Side-chain preferences of a nanobody against a Parcubacteria FDX-ACB domain-containing protein

The site on this FDX-ACB domain-containing protein from the Parcubacteria group poses a mixed chemical problem. A strand offers backbone hydrogen bonds, while the neighbouring helices present leucines alongside acidic and basic side chains. A binder has to cover the nonpolar surface without stripping water from polar groups that it cannot pair. All structures and binding effects described here are computed, and none is measured.

Target sequence: MTKLVVDIKQEIIAIGCELHIDCVDELIQDGSKYSSLWGANIYPDKKIDFVSLINIRPKENNRSMEIQDEKIKEKVKNIIEKLLF

Starting nanobody: EVQLVESGGGLVKPGGSLRLSCAASGFTLSSHLMAWFRQAPGKEREFVSAILRSGSTEYADSVKGRFTISRDNAKNSLYLQMNSLRAEDTAVYYCAADVLGRFVSIRRNYDVWGQGTLVTVSS

Backbone model:
């Protein structure tokens, strides 16, 4: 399992962090907006999951570690597949 | 040692064509995100085109329909076919690879670069 964070507006991935927040910090330093950053994980068989503590955002109606907005989940999935697969 | 070497630049008239080549050594080109960039005198380096690991391609709007990126995996080489050349295409063209990338994106964060090949489009 490899952790990653996706900037869905700039289409940038930070990958291979120990914790998702570490990838968030790197992307913020690179110029990303926090509201555009979503956490995910990839597996050796190219399986993707959308689970991270950084996804919990009650003010943005994400109350779970899993990305709940289907449009955001699809953007994250498409960017991962495009850049990494 | 990881290396990219461009060739094929030269002087061409407007409306002409050139094909740039980029030979990769020290890594397998098809396993990485590869791109062409260019830098005109006095300007910042700008994205031209990329080819993804899948073989899918991306182009800057200014070159779309005129330029074609491709690769030859057997020769471990990247190409840029440039057609309908214009004066504004005059630049040093660079081959780039994302070999060690912690950040992955199509338009920036490339970590291996060639030395460049000059393309001059002039009447």

Residues are numbered sequentially along each chain, not by an antibody scheme. In the starting model, the binder's CDR3 lies along the strand, with R102 and V104 making backbone hydrogen bonds to target I15 and I13. CDR2 meets the target's C-terminal end around K82 and L84. Each variant is made from the working design, the best so far, and compared with it.

The first variant combines R53W and R102K, and predicted binding is greatly reduced. In CDR2, W53 keeps the hydrogen bond to the backbone of target L84, adds one to that of F85 and packs against both residues. In CDR3, K102 retains the backbone bond to target I15 and the salt bridge with E26. These contacts do not explain the loss.

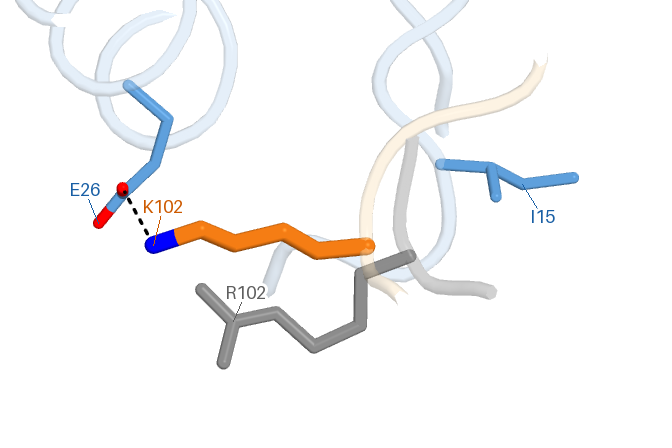
R102K beside target I15 and E26, with the old side chain in gray, the new one in orange and target residues in blue. These views use one predicted model apiece and draw its polar contacts as dashes; the description keeps to bonds found in a majority of the models.

With S54V and E58L, both in CDR2, predicted binding is sharply reduced. Binder S54 only grazes target F85, whereas E58 forms a salt bridge with target K82 that leucine cannot make. The variant cannot be placed reliably on the target. Loss of the charge pair is a plausible cause, though this variant does not separate the edits.

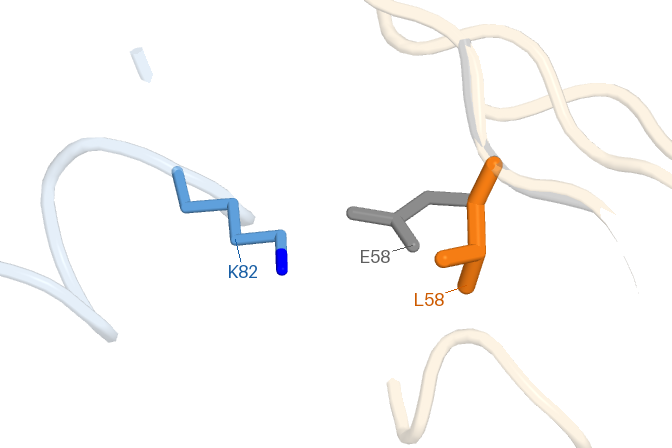
E58L near target K82, with the variant laid onto the earlier design's pose.

F103R with V104F leaves predicted binding greatly reduced. In the middle of CDR3, F103 rests against target A14, E26, L27 and D30, and binder V104 against target L83 and L84. No dependable complex emerges for the variant. Arginine may bring charge onto a partly nonpolar patch, and phenylalanine may be too large where the loop pairs with the strand.

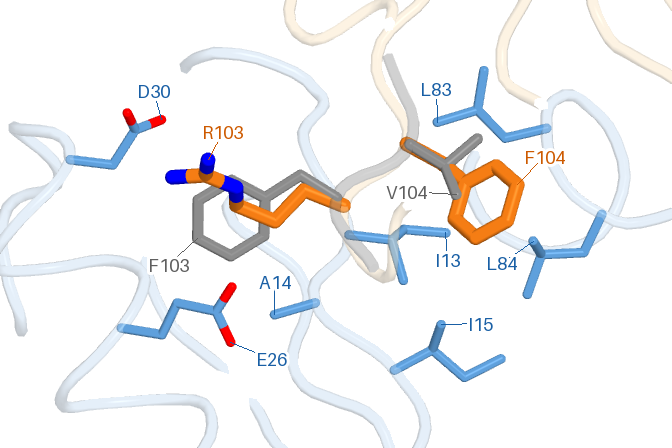
F103R and V104F among target I13, A14, I15, E26, D30, L83 and L84.

S54Y alone reduces predicted binding. Where the serine scarcely reaches target F85, the tyrosine packs against it and hydrogen-bonds to its backbone and to target K46. The added contacts do not account for the result, and they show that a fuller interface need not be a better one.

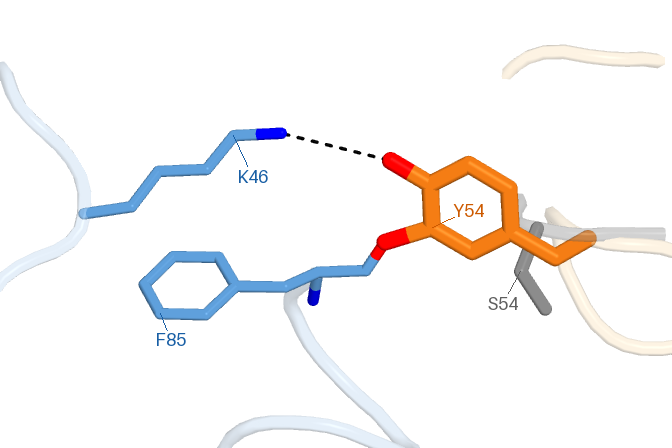
S54Y with target K46 and F85.

When L52Y is paired with I106R, predicted binding is strongly reduced. L52 in CDR2 lies against target K82, and I106 in CDR3 against target K82 and L83. The new side chains have no trustworthy placement. Arginine could be repelled by the lysine, and tyrosine could crowd it.

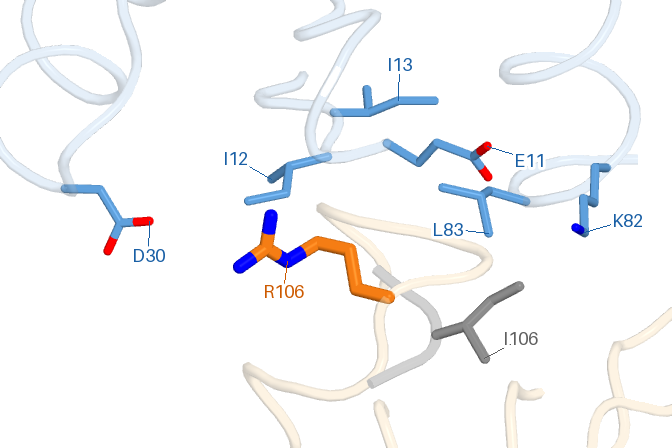
I106R laid onto the earlier design's pose, near target E11, I12, I13, D30, K82 and L83.

For V104Y with I106W, predicted binding is again greatly reduced. The original aliphatic side chains together cover target K82, L83 and L84, and the variant has no well-defined binding mode. Two large aromatic rings probably exceed the space between CDR3 and this helix.

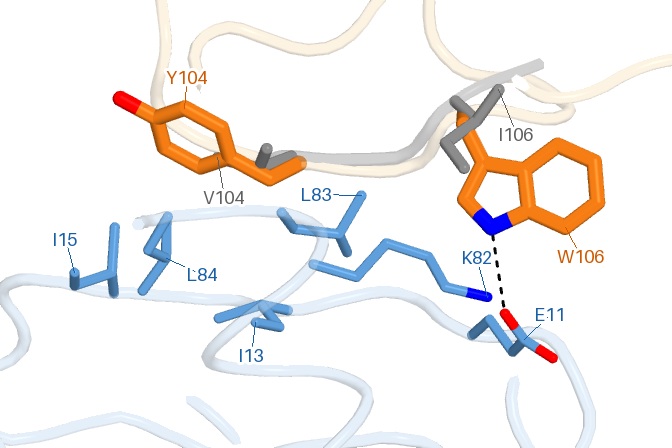
V104Y and I106W with target E11, I13, I15, K82, L83 and L84.

E58L on its own sharply reduces predicted binding. The carboxylate that pairs with target K82 is gone, and the binder's position becomes uncertain. This edit is therefore enough to cause a large loss without S54V, which suggests that the salt bridge helps to anchor CDR2.

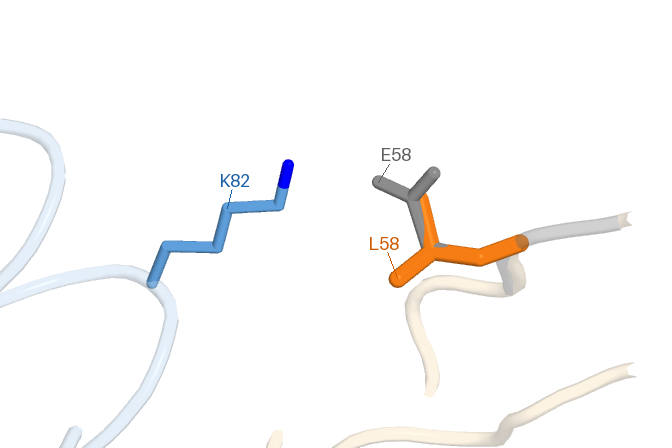
The single edit E58L beside target K82, laid onto the earlier design's pose.

After L52W and V104L, predicted binding is greatly reduced. Binder L52 ordinarily contacts target K82, and V104 contacts target L83 and L84, but the variant yields no reliable arrangement. Both edits keep nonpolar character while adding bulk, so shape may be the difficulty. Leucine also lacks the beta branching that suits valine to a strand.

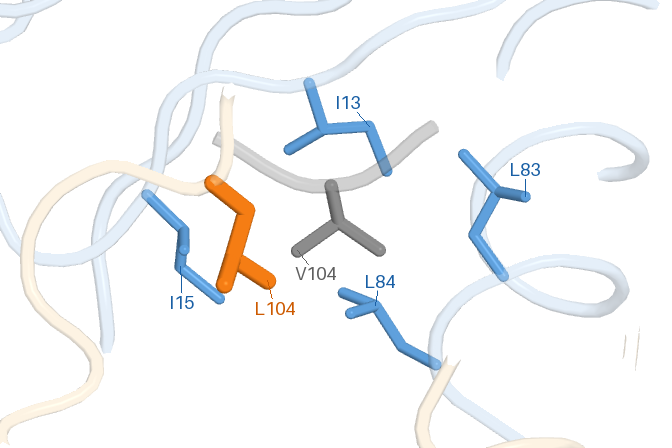
V104L among target I13, I15, L83 and L84.

With L52Q alone, predicted binding is strongly reduced. Leucine packs against target K82, whereas the glutamine variant cannot be positioned with confidence. Lysine has a long hydrocarbon stem beneath its charge, and a polar amide is probably a poorer partner for it.

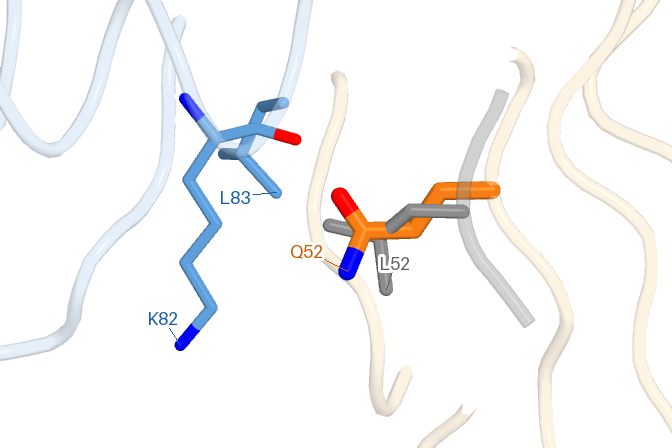
L52Q next to target K82 and L83.

E58Y together with R102I greatly reduces predicted binding. The edits remove the binder's charged partners for target K82 and E26, respectively, and leave the complex poorly defined. Losing a salt bridge from each of CDR2 and CDR3 is a likely explanation, although their shares are unknown.

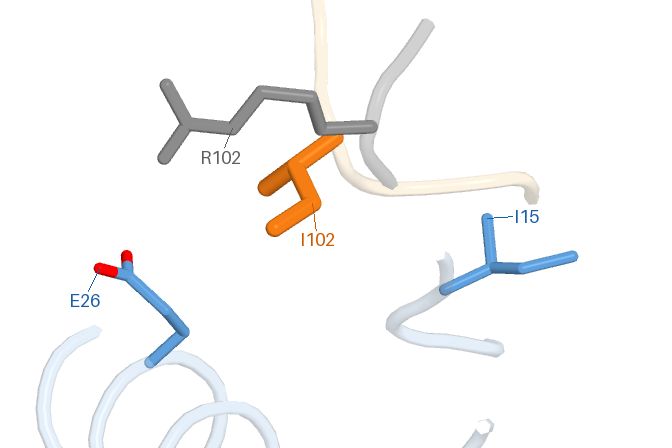
R102I with target I15 and E26.

With F103L, predicted binding is improved. Leucine keeps the packing against target A14, L27 and D30 but gives up the ring's contact with E26. Next to it, binder R102 gains a hydrogen bond to the backbone of target G16. The smaller side chain may let the loop settle more closely along the strand. F103L is carried forward in the working design.

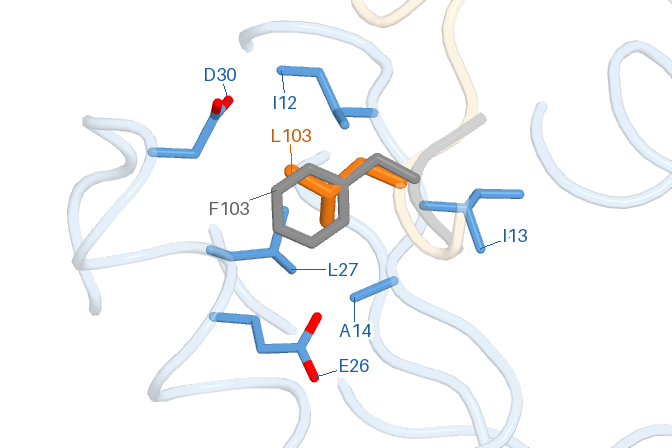
F103L among target I12, I13, A14, E26, L27 and D30.

On this background, R102D sharply reduces predicted binding. Arginine bonds to the backbone of target I15 and G16 and forms a salt bridge with E26. Aspartate loses these interactions and puts a negative charge close to that glutamate, so repulsion probably compounds the loss.

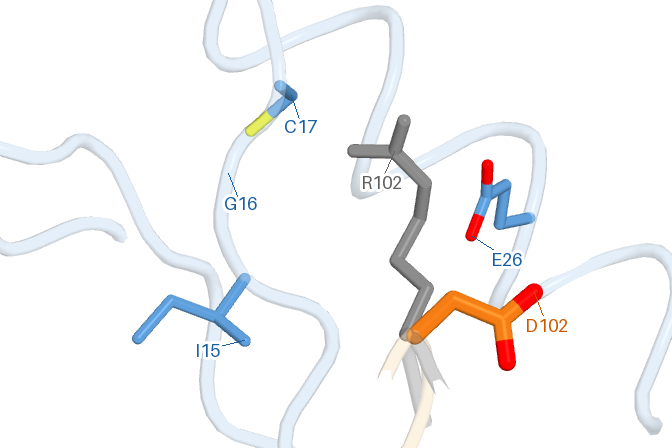
R102D near target I15, G16, C17 and E26.

For S105D in CDR3, predicted binding is reduced. Aspartate lies against target I12 as serine does. Elsewhere, binder L52 gains contact with target L83, while binder V104 loses contact with target L84. A charge beside the isoleucine may be costly to desolvate and may shift the surrounding packing.

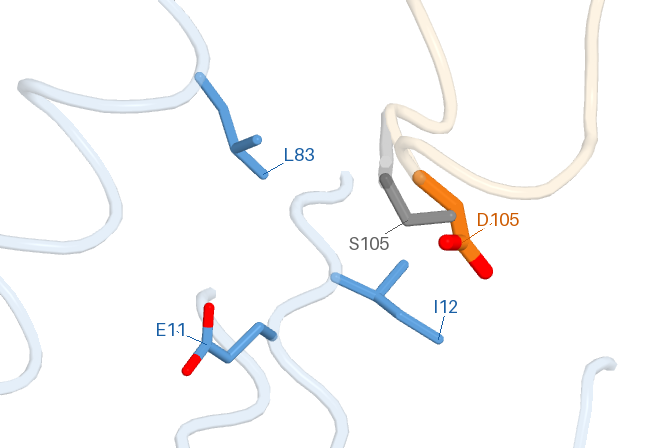
S105D with target E11, I12 and L83.

Combining S105W with R108N leaves predicted binding greatly reduced. In the working design, S105 sits against target I12, and R108 in the same loop pairs with target D30. The variant gives no credible bound structure. Tryptophan may not fit, and neutral asparagine cannot replace the salt bridge, so either edit could be responsible.

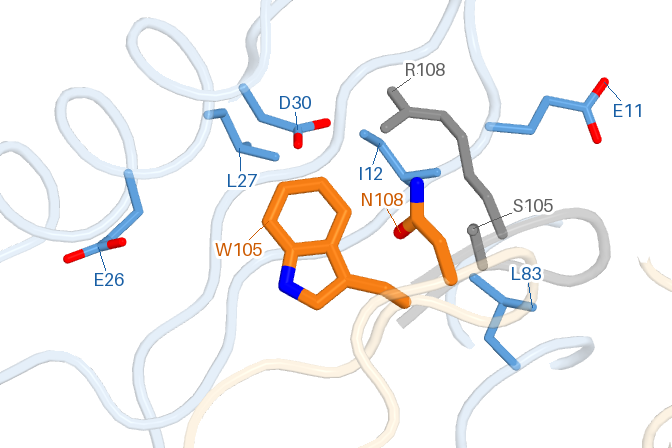
S105W and R108N among target E11, I12, E26, L27, D30 and L83.

I106D strongly reduces predicted binding. Isoleucine packs against target K82 and L83, and with aspartate the binder has no assured position. Although the nearby lysine offers an opposite charge, this location appears to call for a nonpolar side chain.

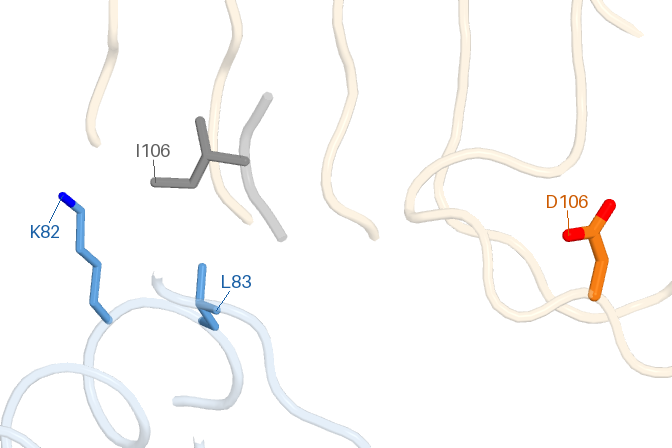
I106D near target K82 and L83, laid onto the earlier design's pose.

With R53Y and N109Y, predicted binding is reduced. Binder R53 hydrogen-bonds to the backbone of target L84, whereas Y53 merely brushes target L84 and F85. In CDR3, Y109 turns marginal contact with target I12 and D30 into packing, with a hydrogen bond to D30. The loss in CDR2 may outweigh that gain, but neither edit is tested alone.

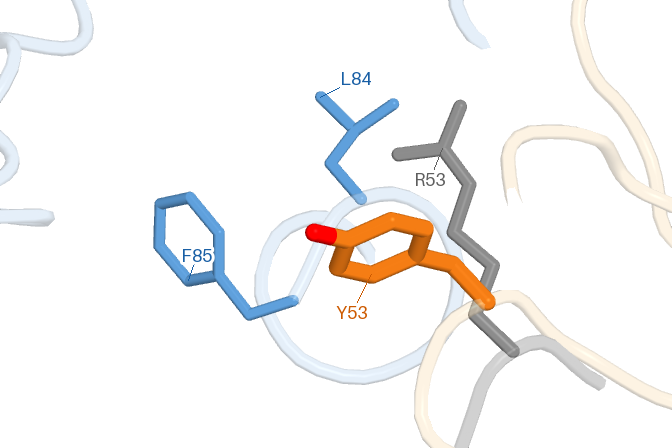
R53Y beside target L84 and F85.

R102Y with L103Y greatly reduces predicted binding. Binder R102 engages target I15, G16 and E26, while binder L103 covers target A14, L27 and D30. The tyrosines cannot be located reliably. The loss is consistent with removing the salt bridge, with returning a bulky ring to position 103, or with both.

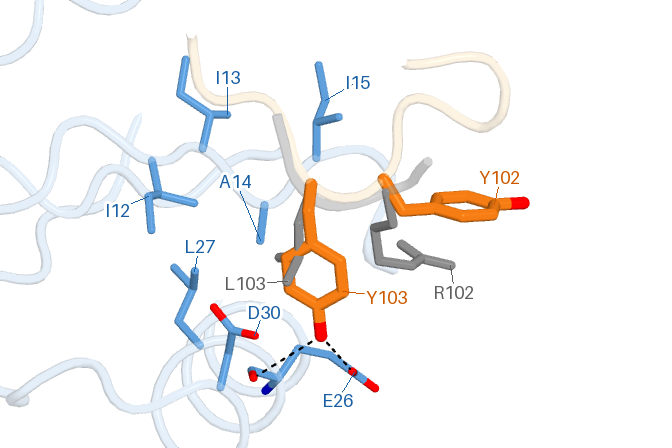
R102Y and L103Y with target I12 to I15, E26, L27 and D30.

After S105I alone, predicted binding is sharply reduced. Serine's contact with target I12 might suggest room for a hydrophobic partner, yet the variant has no dependable binding mode. Since aspartate is also disfavored here, as is the pair containing tryptophan, small size is probably what matters.

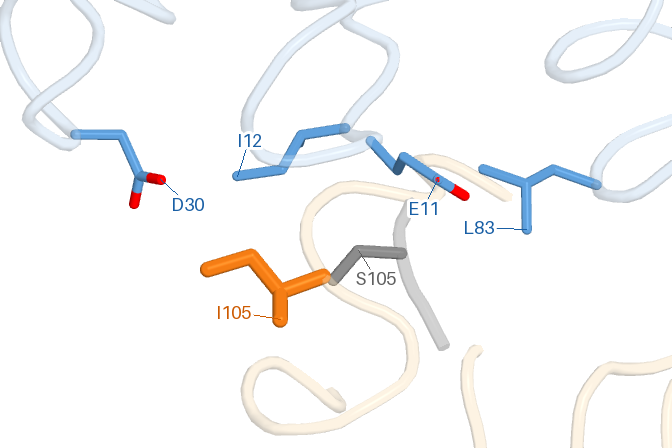
S105I laid onto the earlier design's pose, near target E11, I12, D30 and L83.

With L33I and I106V, predicted binding is improved. In CDR1, L33 has no consistent target contact, whereas I33 packs against target L83. Meanwhile the shorter V106 only skims target K82 and L83, where isoleucine makes full contact. Packing around L83 thus seems to be redistributed between the loops, though neither edit can be credited separately. Both enter the working design.

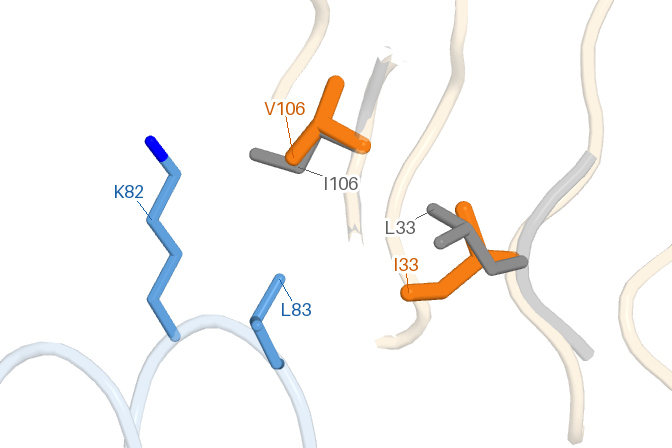
L33I and I106V with target K82 and L83.

The best design overall carries L33I, F103L and I106V. Its predicted binding is greatly improved over the start, and its interface is modelled with confidence. In this model, binder R53 hydrogen-bonds to the backbone of target L83 and packs against L84, and binder R108 adds a hydrogen bond to target Q10.

Final sequence: EVQLVESGGGLVKPGGSLRLSCAASGFTLSSHIMAWFRQAPGKEREFVSAILRSGSTEYADSVKGRFTISRDNAKNSLYLQMNSLRAEDTAVYYCAADVLGRLVSVRRNYDVWGQGTLVTVSS

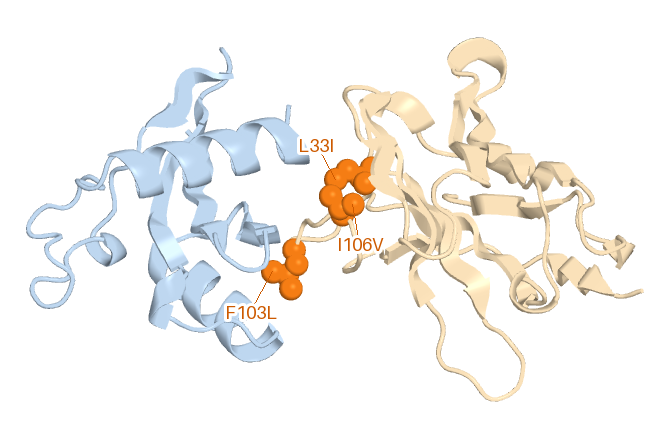
The whole final complex, with the target in pale blue, the binder in pale orange and the side chains changed by L33I, F103L and I106V as orange spheres.

The predictions favor a binder whose CDR3 backbone pairs with target I13 and I15 through positions 104 and 102, supported by salt bridges from binder E58, R102 and R108 to target K82, E26 and D30, respectively. Single edits support keeping E58 and R102, while the case for R108, and for R53 at the target's C-terminal end, rests on paired edits.

Among these polar anchors, the favored binder side chains are aliphatic and modest in size: leucine at 52 and 103, valine at 104, and isoleucine at 33 together with valine at 106. Position 105 fares best as a small serine. The predictions argue against removing or reversing the paired charges, placing polar or charged groups at 52 or 106, enlarging 105, and introducing aromatic rings at the interface, even where they add contacts.